A binder at this site had to cover exposed hydrophobic side chains on a set of strands and a neighbouring helix, while also accommodating the polar backbone of the loops around them. The target was a secreted Neisseria protein, suppressor for copper-sensitivity D, and the binder was a 68-residue minibinder. All structures and changes in binding were computed, and none was checked by experiment.

Target sequence: MLVYFWGSWCGVCRYQSPIIDDLAADGVPVVGVAVRSGSSAEVAAYMAKRGLGFPTVNDEDGGLARSWRIVATPAVVLVKNGKMVHYTTGISSYWGLRARIFQADVFG

Starting binder sequence: GLSAEELWLRAFDAMREEIRAAAAREDDDEESREYRRQLRELFEKHAESFEENGGSAEAFLEFLREFQ

Folding the sequences together gives this model.
Amino acid sequence: MLVYFWGSWCGVCRYQSPIIDDLAADGVPVVGVAVRSGSSAEVAAYMAKRGLGFPTVNDEDGGLARSWRIVATPAVVLVKNGKMVHYTTGISSYWGLRARIFQADVFG
Amino acid sequence: GLSAEELWLRAFDAMREEIRAAAAREDDDEESREYRRQLRELFEKHAESFEENGGSAEAFLEFLREFQ
Repeated sequence: MLVYFWGSWCGVCRYQSPIIDDLAADGVPVVGVAVRSGSSAEVAAYMAKRGLGFPTVNDEDGGLARSWRIVATPAVVLVKNGKMVHYTTGISSYWGLRARIFQADVFG
Repeated sequence: GLSAEELWLRAFDAMREEIRAAAAREDDDEESREYRRQLRELFEKHAESFEENGGSAEAFLEFLREFQ
């Protein structure tokens, strides 16, 4: 499962979010976390305008990101077998994430 | 692709499995306890968001009964 931390204010997330959306559409379990991006309605409107369909939790005050120790967006966390197996910030490619998921499925 | 509801349910099922897997680990150090709290917090927020988007709360309640 991927946990994807992003924000509507985050310029780099414009490039990362479509990649995450493609992974979700291809059957990868994804939970997005919208950090300090306004109300749930504002986040939904932002995602609809950009054609993003992955499920997203609204973290309006940033408390969830802080609890997860996320200090930069975009951030991608891969969780498997009850633990975090990969953490990265900045841009991650579709195939880079697929390779990490495959490695976790085979060796984890 | 998958519908919006299918994407939400897939994420919910995967998170349920991760919480179950984390609870089954016998690690009892502070990092492991913190991770289990982080997962539970994310799950609760995800269930709230799913319900707000017209999803059923029953799956959330069923999971809570399993782990009480």

At the start, the binder's first helix ran from target Pro55 and Thr56, past Pro29 and Met1, to the turn at Asn81 and Gly82. Its second helix lay against target Met84, Trp68, Leu64 and Val57. Each trial was made from, and compared with, the best design so far.

In trial 1, E18Q with L39V was strongly disfavored by the calculation. Binder Glu18, on the first helix, had rested against target Val79 and Lys80 and hydrogen-bonded to the backbone of Asn81 and Gly82. Binder Leu39, on the second helix, had only grazed target Trp68. The variant could not be placed reliably. A neutral amide may hold that turn less well than a carboxylate, although the two replacements were not separated.

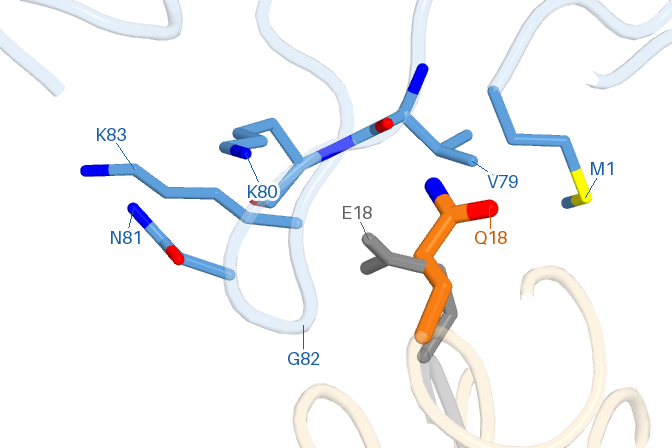
E18Q laid onto the earlier pose near target Val79, Asn81 and Gly82, with the old side chain gray, the new one orange and target residues blue. Throughout, dashed lines are the polar contacts of just the one model drawn; the text goes by what most predictions agree on, which may be fewer bonds.

Trial 2 combined E18H and A22H and was far inferior by the score. Binder Ala22, one helical turn beyond Glu18, had sat against target Gly82, so both replacements put rings beside the same tight turn. No dependable binding arrangement emerged. Lost hydrogen bonds, crowding or both could have been responsible.

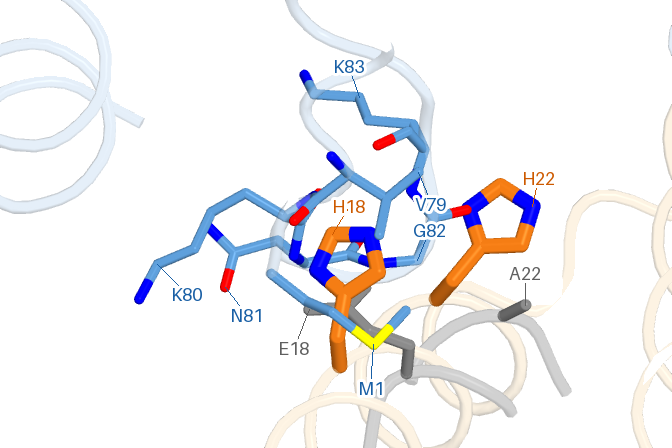
E18H and A22H laid onto the earlier pose, beside target Met1 and Val79 through Lys83.

W8V and E34T, in trial 3, were predicted to impair binding severely. Binder Trp8, early in the first helix, had covered target Pro55 and Thr56, whereas binder Glu34 had hardly reached target Ser67. The variant's position on the target was uncertain. Loss of the indole seemed the likelier cause, since valine cannot offer proline a broad aromatic face.

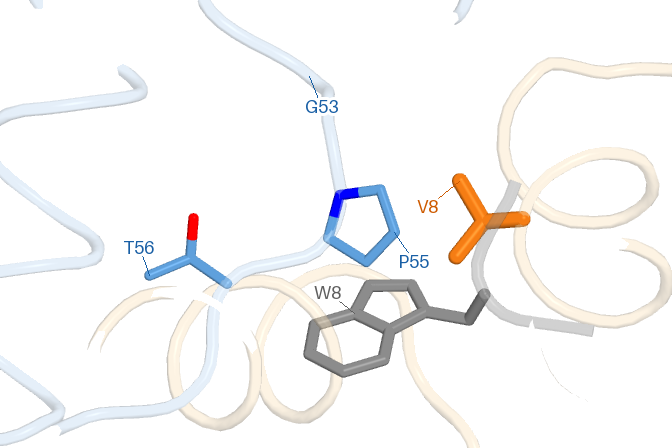
W8V laid onto the earlier pose, near target Gly53, Pro55 and Thr56.

Trial 4 made the single replacement M15V, which was disfavored by the calculation. From the first helix, binder Met15 had reached both Met1 and Val31 on the target's strands, but valine reached only Met1. Binder Arg10 also left target Gly27. The shorter side chain probably left Val31 less well covered, and gains elsewhere, such as binder Ala11 meeting target Pro55, did not compensate.

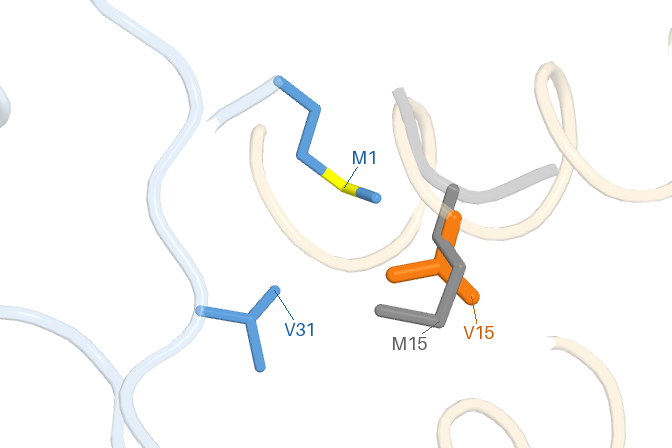
M15V beside target Met1 and Val31.

In trial 5, E18S with L39F was far inferior by the score, and the starting design remained the best so far. There was no trustworthy pose to inspect. Serine was probably too short to reach the backbone that binder Glu18 had bonded to, though a bulkier residue near target Trp68 could also have contributed.

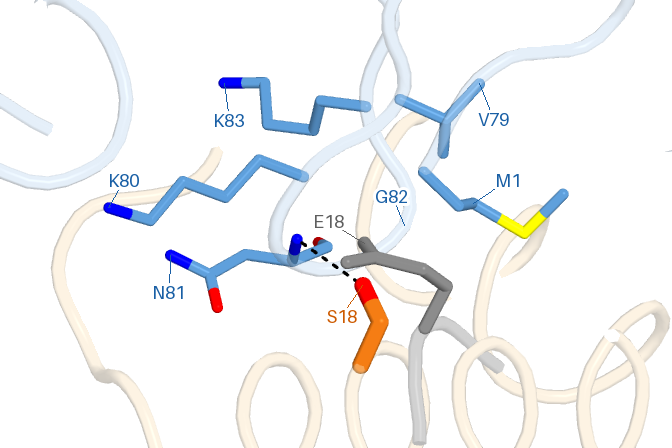
E18S with target Met1 and the segment from Val79 to Lys83.

Trial 6 paired A4R with Y35L and was predicted to improve binding, so both were carried forward. Binder Tyr35, on the second helix, had spread over target Val79, Gly82, Lys83 and Met84, and leucine kept to Lys83 and Met84. Binder Arg25 settled against target Lys83, while binder Ala22 left Gly82. Position 4 had no consistent partner before or after. A compact aliphatic group may have fitted this strand more easily, but the contacts did not clearly explain the gain.

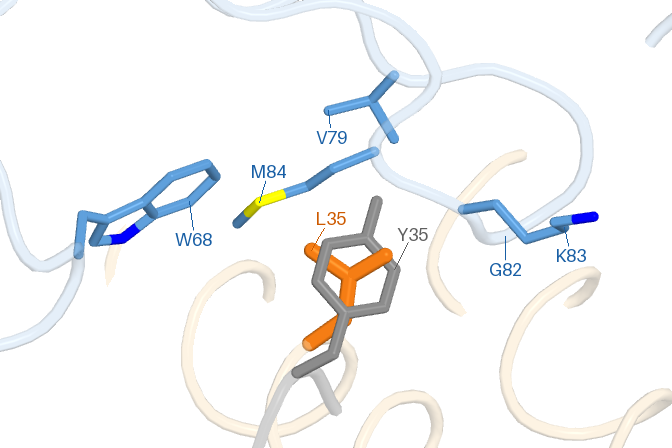
Y35L among target Trp68, Val79, Gly82, Lys83 and Met84.

L7Q and Q38L, in trial 7, were favored by the calculation and joined the best design so far. On the first helix, Gln7 kept leucine's contacts with target Ala24 and Pro55. On the second, Leu38 gave up glutamine's hydrogen bond to the backbone of target Ser67 and lay against Ser67 and Trp68, plausibly a good nonpolar match for the indole. Binder Leu2 gained a backbone hydrogen bond with target Ala25, and binder Arg4 a salt bridge with target Asp21. Binder Trp8 lost target Thr56, and binder Glu34 lost its salt bridge to target Arg69. Neither replacement could be credited alone.

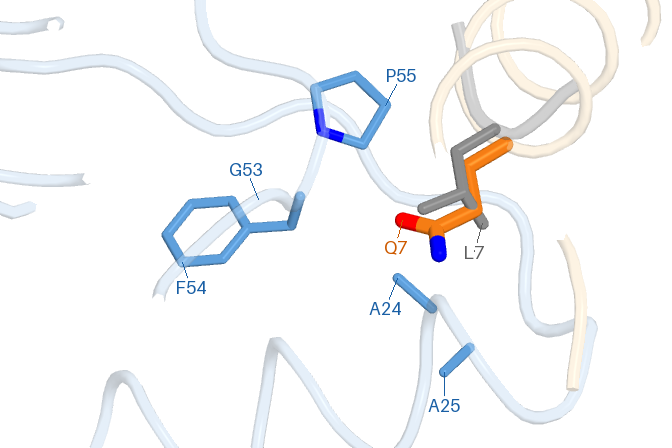
L7Q near target Ala24, Ala25 and Pro55.

Trial 8, R4K with L38F, was inferior by the score. Binder Lys4 lacked arginine's salt bridge to target Asp21 and only brushed Gly53. Binder Phe38 reached further than leucine, touching target Val3, Phe5 and Leu64 as well as Trp68, but binder Leu39 and Leu42 both came away from Trp68. The ring may have won its contacts at its neighbours' expense.

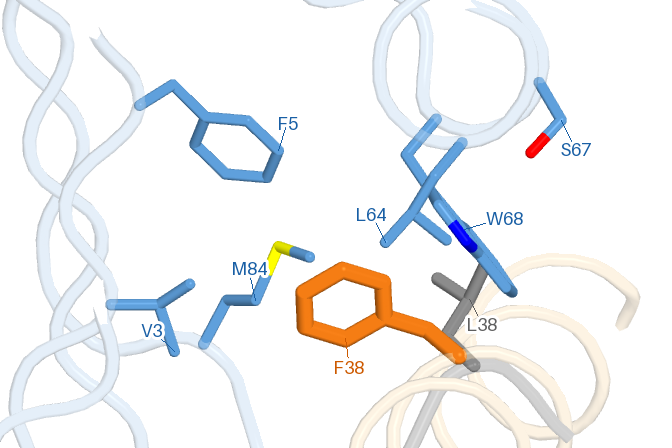
L38F among target Val3, Phe5, Leu64 and Trp68.

In trial 9, L39W and L42M were predicted to impair binding greatly. Where binder Leu39 had touched target Trp68, tryptophan also reached Met1, Val3 and Val79. Binder Met42 kept target Val31 and Trp68 but exchanged Val3 for Val33 and Leu64, and binder Met15 lost Val31. The large indole may have displaced side chains that already fitted the hydrophobic centre of the site.

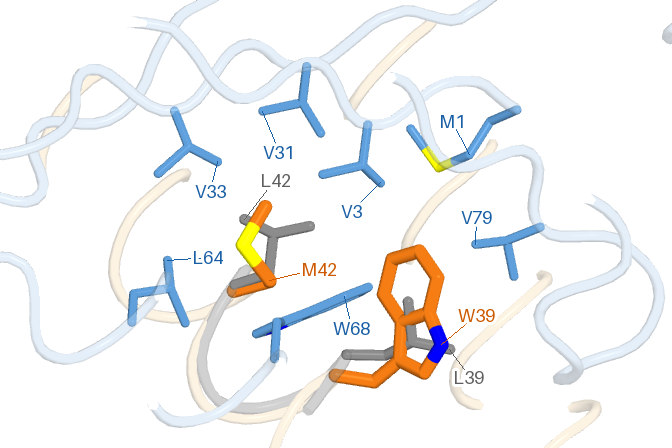
L39W and L42M against target Met1, Val3, Val31, Trp68 and Val79.

Trial 10 introduced L2V and E18Y and was strongly disfavored by the calculation. Near the binder's N terminus, Val2 preserved the backbone hydrogen bond to target Ala25. Binder Tyr18 reached target Trp68 but made neither of glutamate's bonds to Asn81 and Gly82. The binder shifted, and its Leu35 lost target Gly82, Lys83 and Met84. Together with the glutamine, histidine and serine variants, this suggested that Glu18 held the binder in register, although each had included a second replacement.

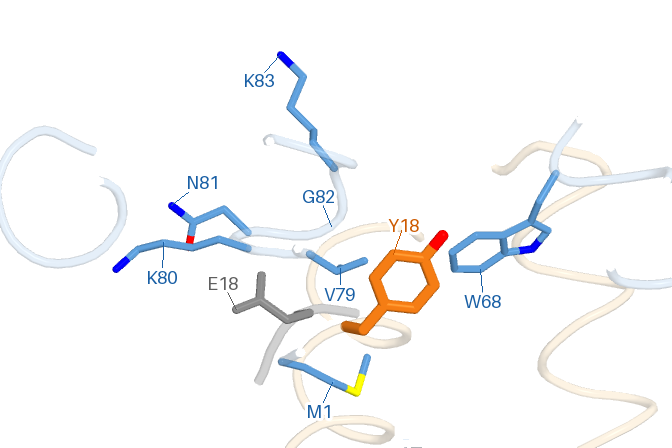
E18Y near target Met1, Trp68, Val79, Asn81 and Gly82.

E41I, alone in trial 11, was inferior by the score. Binder Glu41, on the second helix, had lain along target Leu64, which isoleucine scarcely reached. Binder His46 gained a contact with target Pro55. Reach and flexibility may have mattered more than hydrophobicity here, since glutamate can lay its methylenes on a leucine while keeping its charge in water.

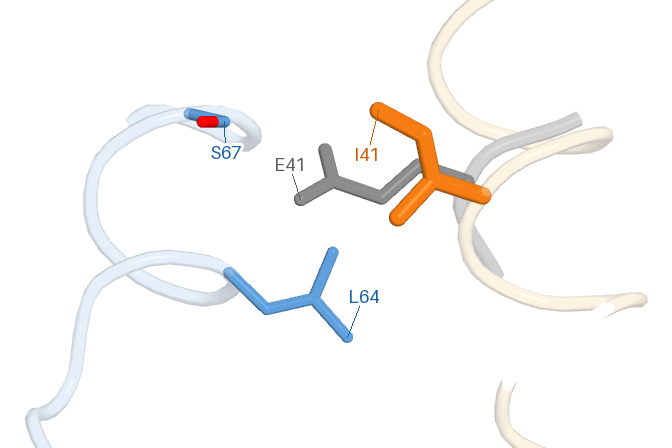
E41I beside target Leu64 and Ser67.

Trial 12 tested H46M, which was predicted to improve binding and was kept. Binder His46, on the second helix, had touched target Val57, and methionine extended to Val31 as well. A flexible, nonpolar chain probably suited these strand valines better than a polar imidazole. Binder Met15 gave up its own contact with Val31, and binder Trp8 regained target Thr56.

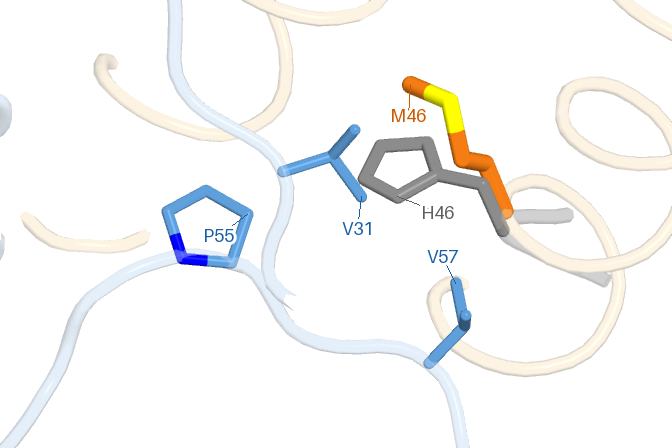
H46M with target Val31, Pro55 and Val57.

In trial 13, R10K with R25K left predicted binding about the same and was not adopted. Binder Lys10 stayed against target Gly27 and Pro29 but lacked arginine's hydrogen bond to the Gly27 backbone. Lys25, in the loop after the binder's first helix, gained a bond to the backbone of target Asn81 but sat near the like charge of Lys83. These gains and losses may have cancelled.

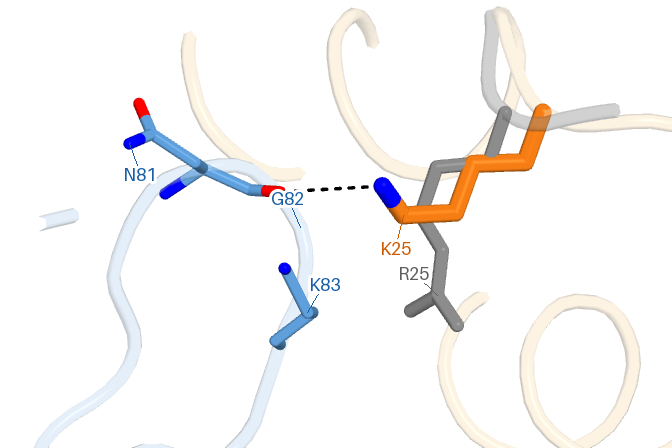
R25K beside target Asn81, Gly82 and Lys83.

R4F and R37F, in trial 14, were disfavored by the calculation. Binder Arg4 had rested on target Gly53, and binder Arg37 had skimmed target Ser67. Neither phenylalanine found a lasting partner. The pair apparently traded well-solvated charges at the rim for aromatic surface that the target did not bury.

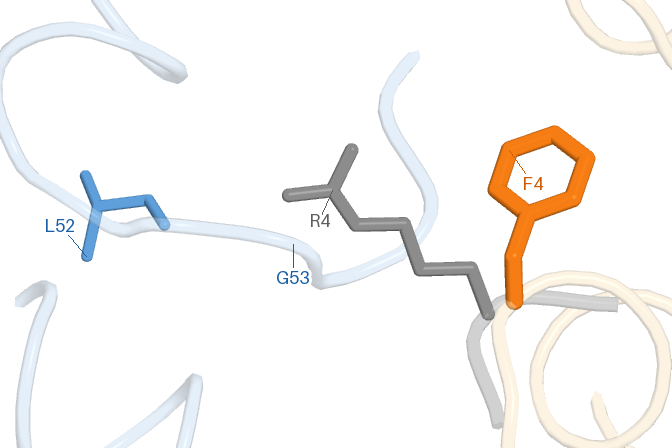
R4F near target Leu52 and Gly53.

Trial 15, N53Q with S56D, was superior by the score and became the best design so far. Binder Gln53, on the second helix, just reached target Thr56, where asparagine had made no regular contact. Binder position 56, in a loop, had no stable target contact as either serine or aspartate. So marginal a change at the interface did not explain the result.

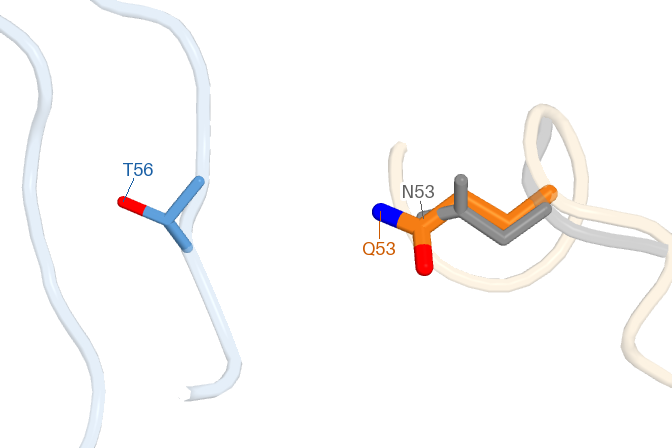
N53Q near target Thr56.

Trial 16 repeated M15V, which this time was about level by the score and was not kept. Methionine and valine both touched only target Met1, while minor contacts were exchanged elsewhere. Unlike in trial 4, binder Met46 now covered target Val31, which may have made the length of Met15 dispensable. The cost of a replacement evidently depended on the surrounding design.

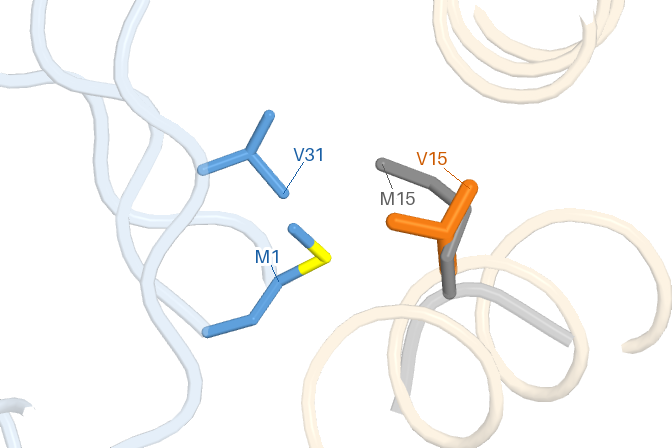
M15V with target Met1 and Val31.

In trial 17, M15V with F67L was neither favored nor disfavored by the calculation, and the best design so far stood. Binder Val15 again retained target Met1. As in the previous trial, binder Glu18 gained target Met1 and binder Leu39 lost target Val79. Position 67, near the binder's C terminus, had no settled target contact with either side chain, consistent with its apparent lack of effect.

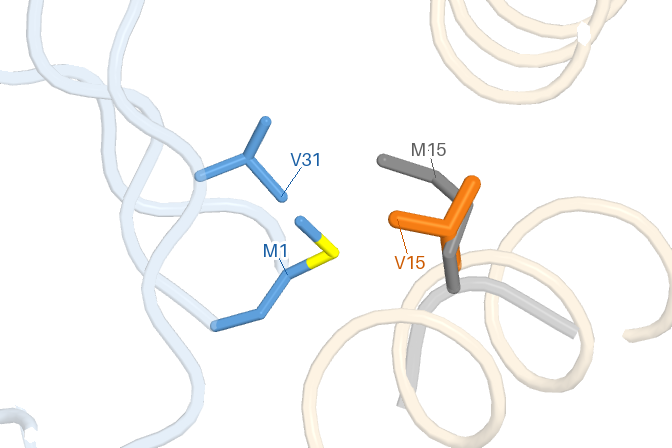
M15V facing target Met1 and Val31.

Trial 18 brought together D27P, D28G, S32A and F43A and was predicted to improve binding, so all were retained. Positions 27 and 28 lay in the loop between the binder's first two helices, and 32 and 43 in the second helix. None engaged the target consistently before or after, but binder Leu35 regained target Gly82 and binder Met46 reached target Met1. Proline and glycine can favor a turn, and alanine a helix, so the benefit may have come through the binder's own shape. No single replacement was isolated.

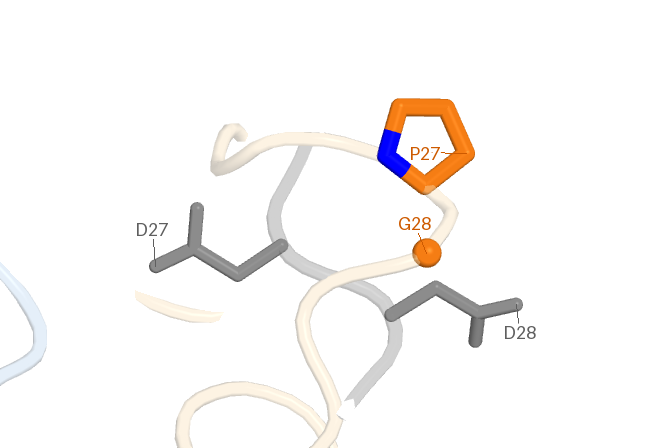
D27P and D28G, with the old binder laid onto the new pose and no target residue close enough to draw.

A11F and A14L, in trial 19, were far inferior by the score. On the first helix, Ala11 had lightly touched target Met1, Pro29 and Val30, and phenylalanine pressed against these and Val31. Binder Leu14 kept target Pro29 but lost alanine's contact with Met1. Binder Met46 also lost Met1, and binder Arg10 no longer rested on target Gly27. The alanines had probably allowed a close approach that larger side chains obstructed.

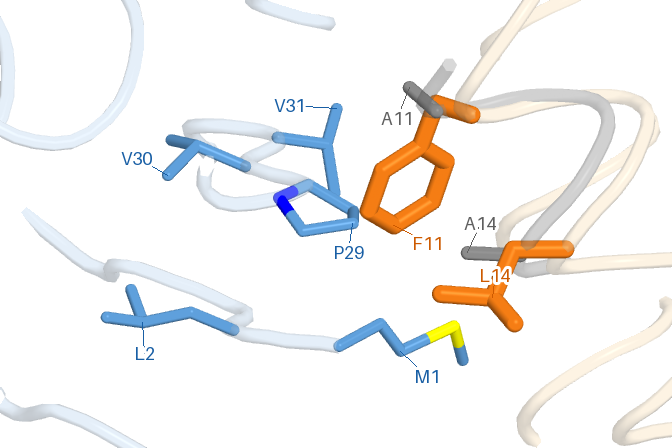
A11F and A14L against target Met1, Pro29, Val30 and Val31.

The best design overall came from trial 18. It carried A4R, L7Q, D27P, D28G, S32A, Y35L, Q38L, F43A, H46M, N53Q and S56D. It was far superior to the start by the score, and its interface was predicted with confidence.

Final binder sequence: GLSREEQWLRAFDAMREEIRAAAAREPGDEEARELRRLLRELAEKMAESFEEQGGDAEAFLEFLREFQ

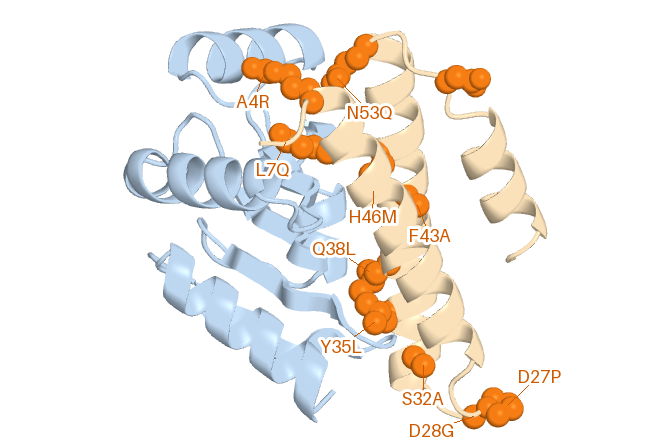
The whole final complex, with the target pale blue, the binder pale orange and side chains that differ from the start as orange spheres.

Taken together, the predictions favored a binder that covered the hydrophobic centre with medium-sized aliphatic side chains. Binder Leu38, Leu39 and Leu42 gathered around target Trp68, binder Leu42 and Met46 covered target Val31 and Val57, and binder Leu35 lay on target Lys83 and Met84. Of the favored replacements, only H46M was tested alone. On the first helix, the predictions favored glutamate at 18 for the backbone of target Asn81 and Gly82, tryptophan at 8 over target Pro55, and alanines at 11 and 14 near target Pro29, though this evidence came from paired replacements. Long polar side chains suited binder rim positions 4 and 41, and position 15 tolerated valine in designs where Met46 covered target Val31.

The predictions argued against removing binder Glu18 or Trp8, placing hydrophobic groups at rim positions where they found little to cover, and putting aromatic rings at binder positions 11, 38 or 39. Where such rings could be modelled, they touched more of the target, but neighbouring side chains lost contacts and predicted binding was poorer.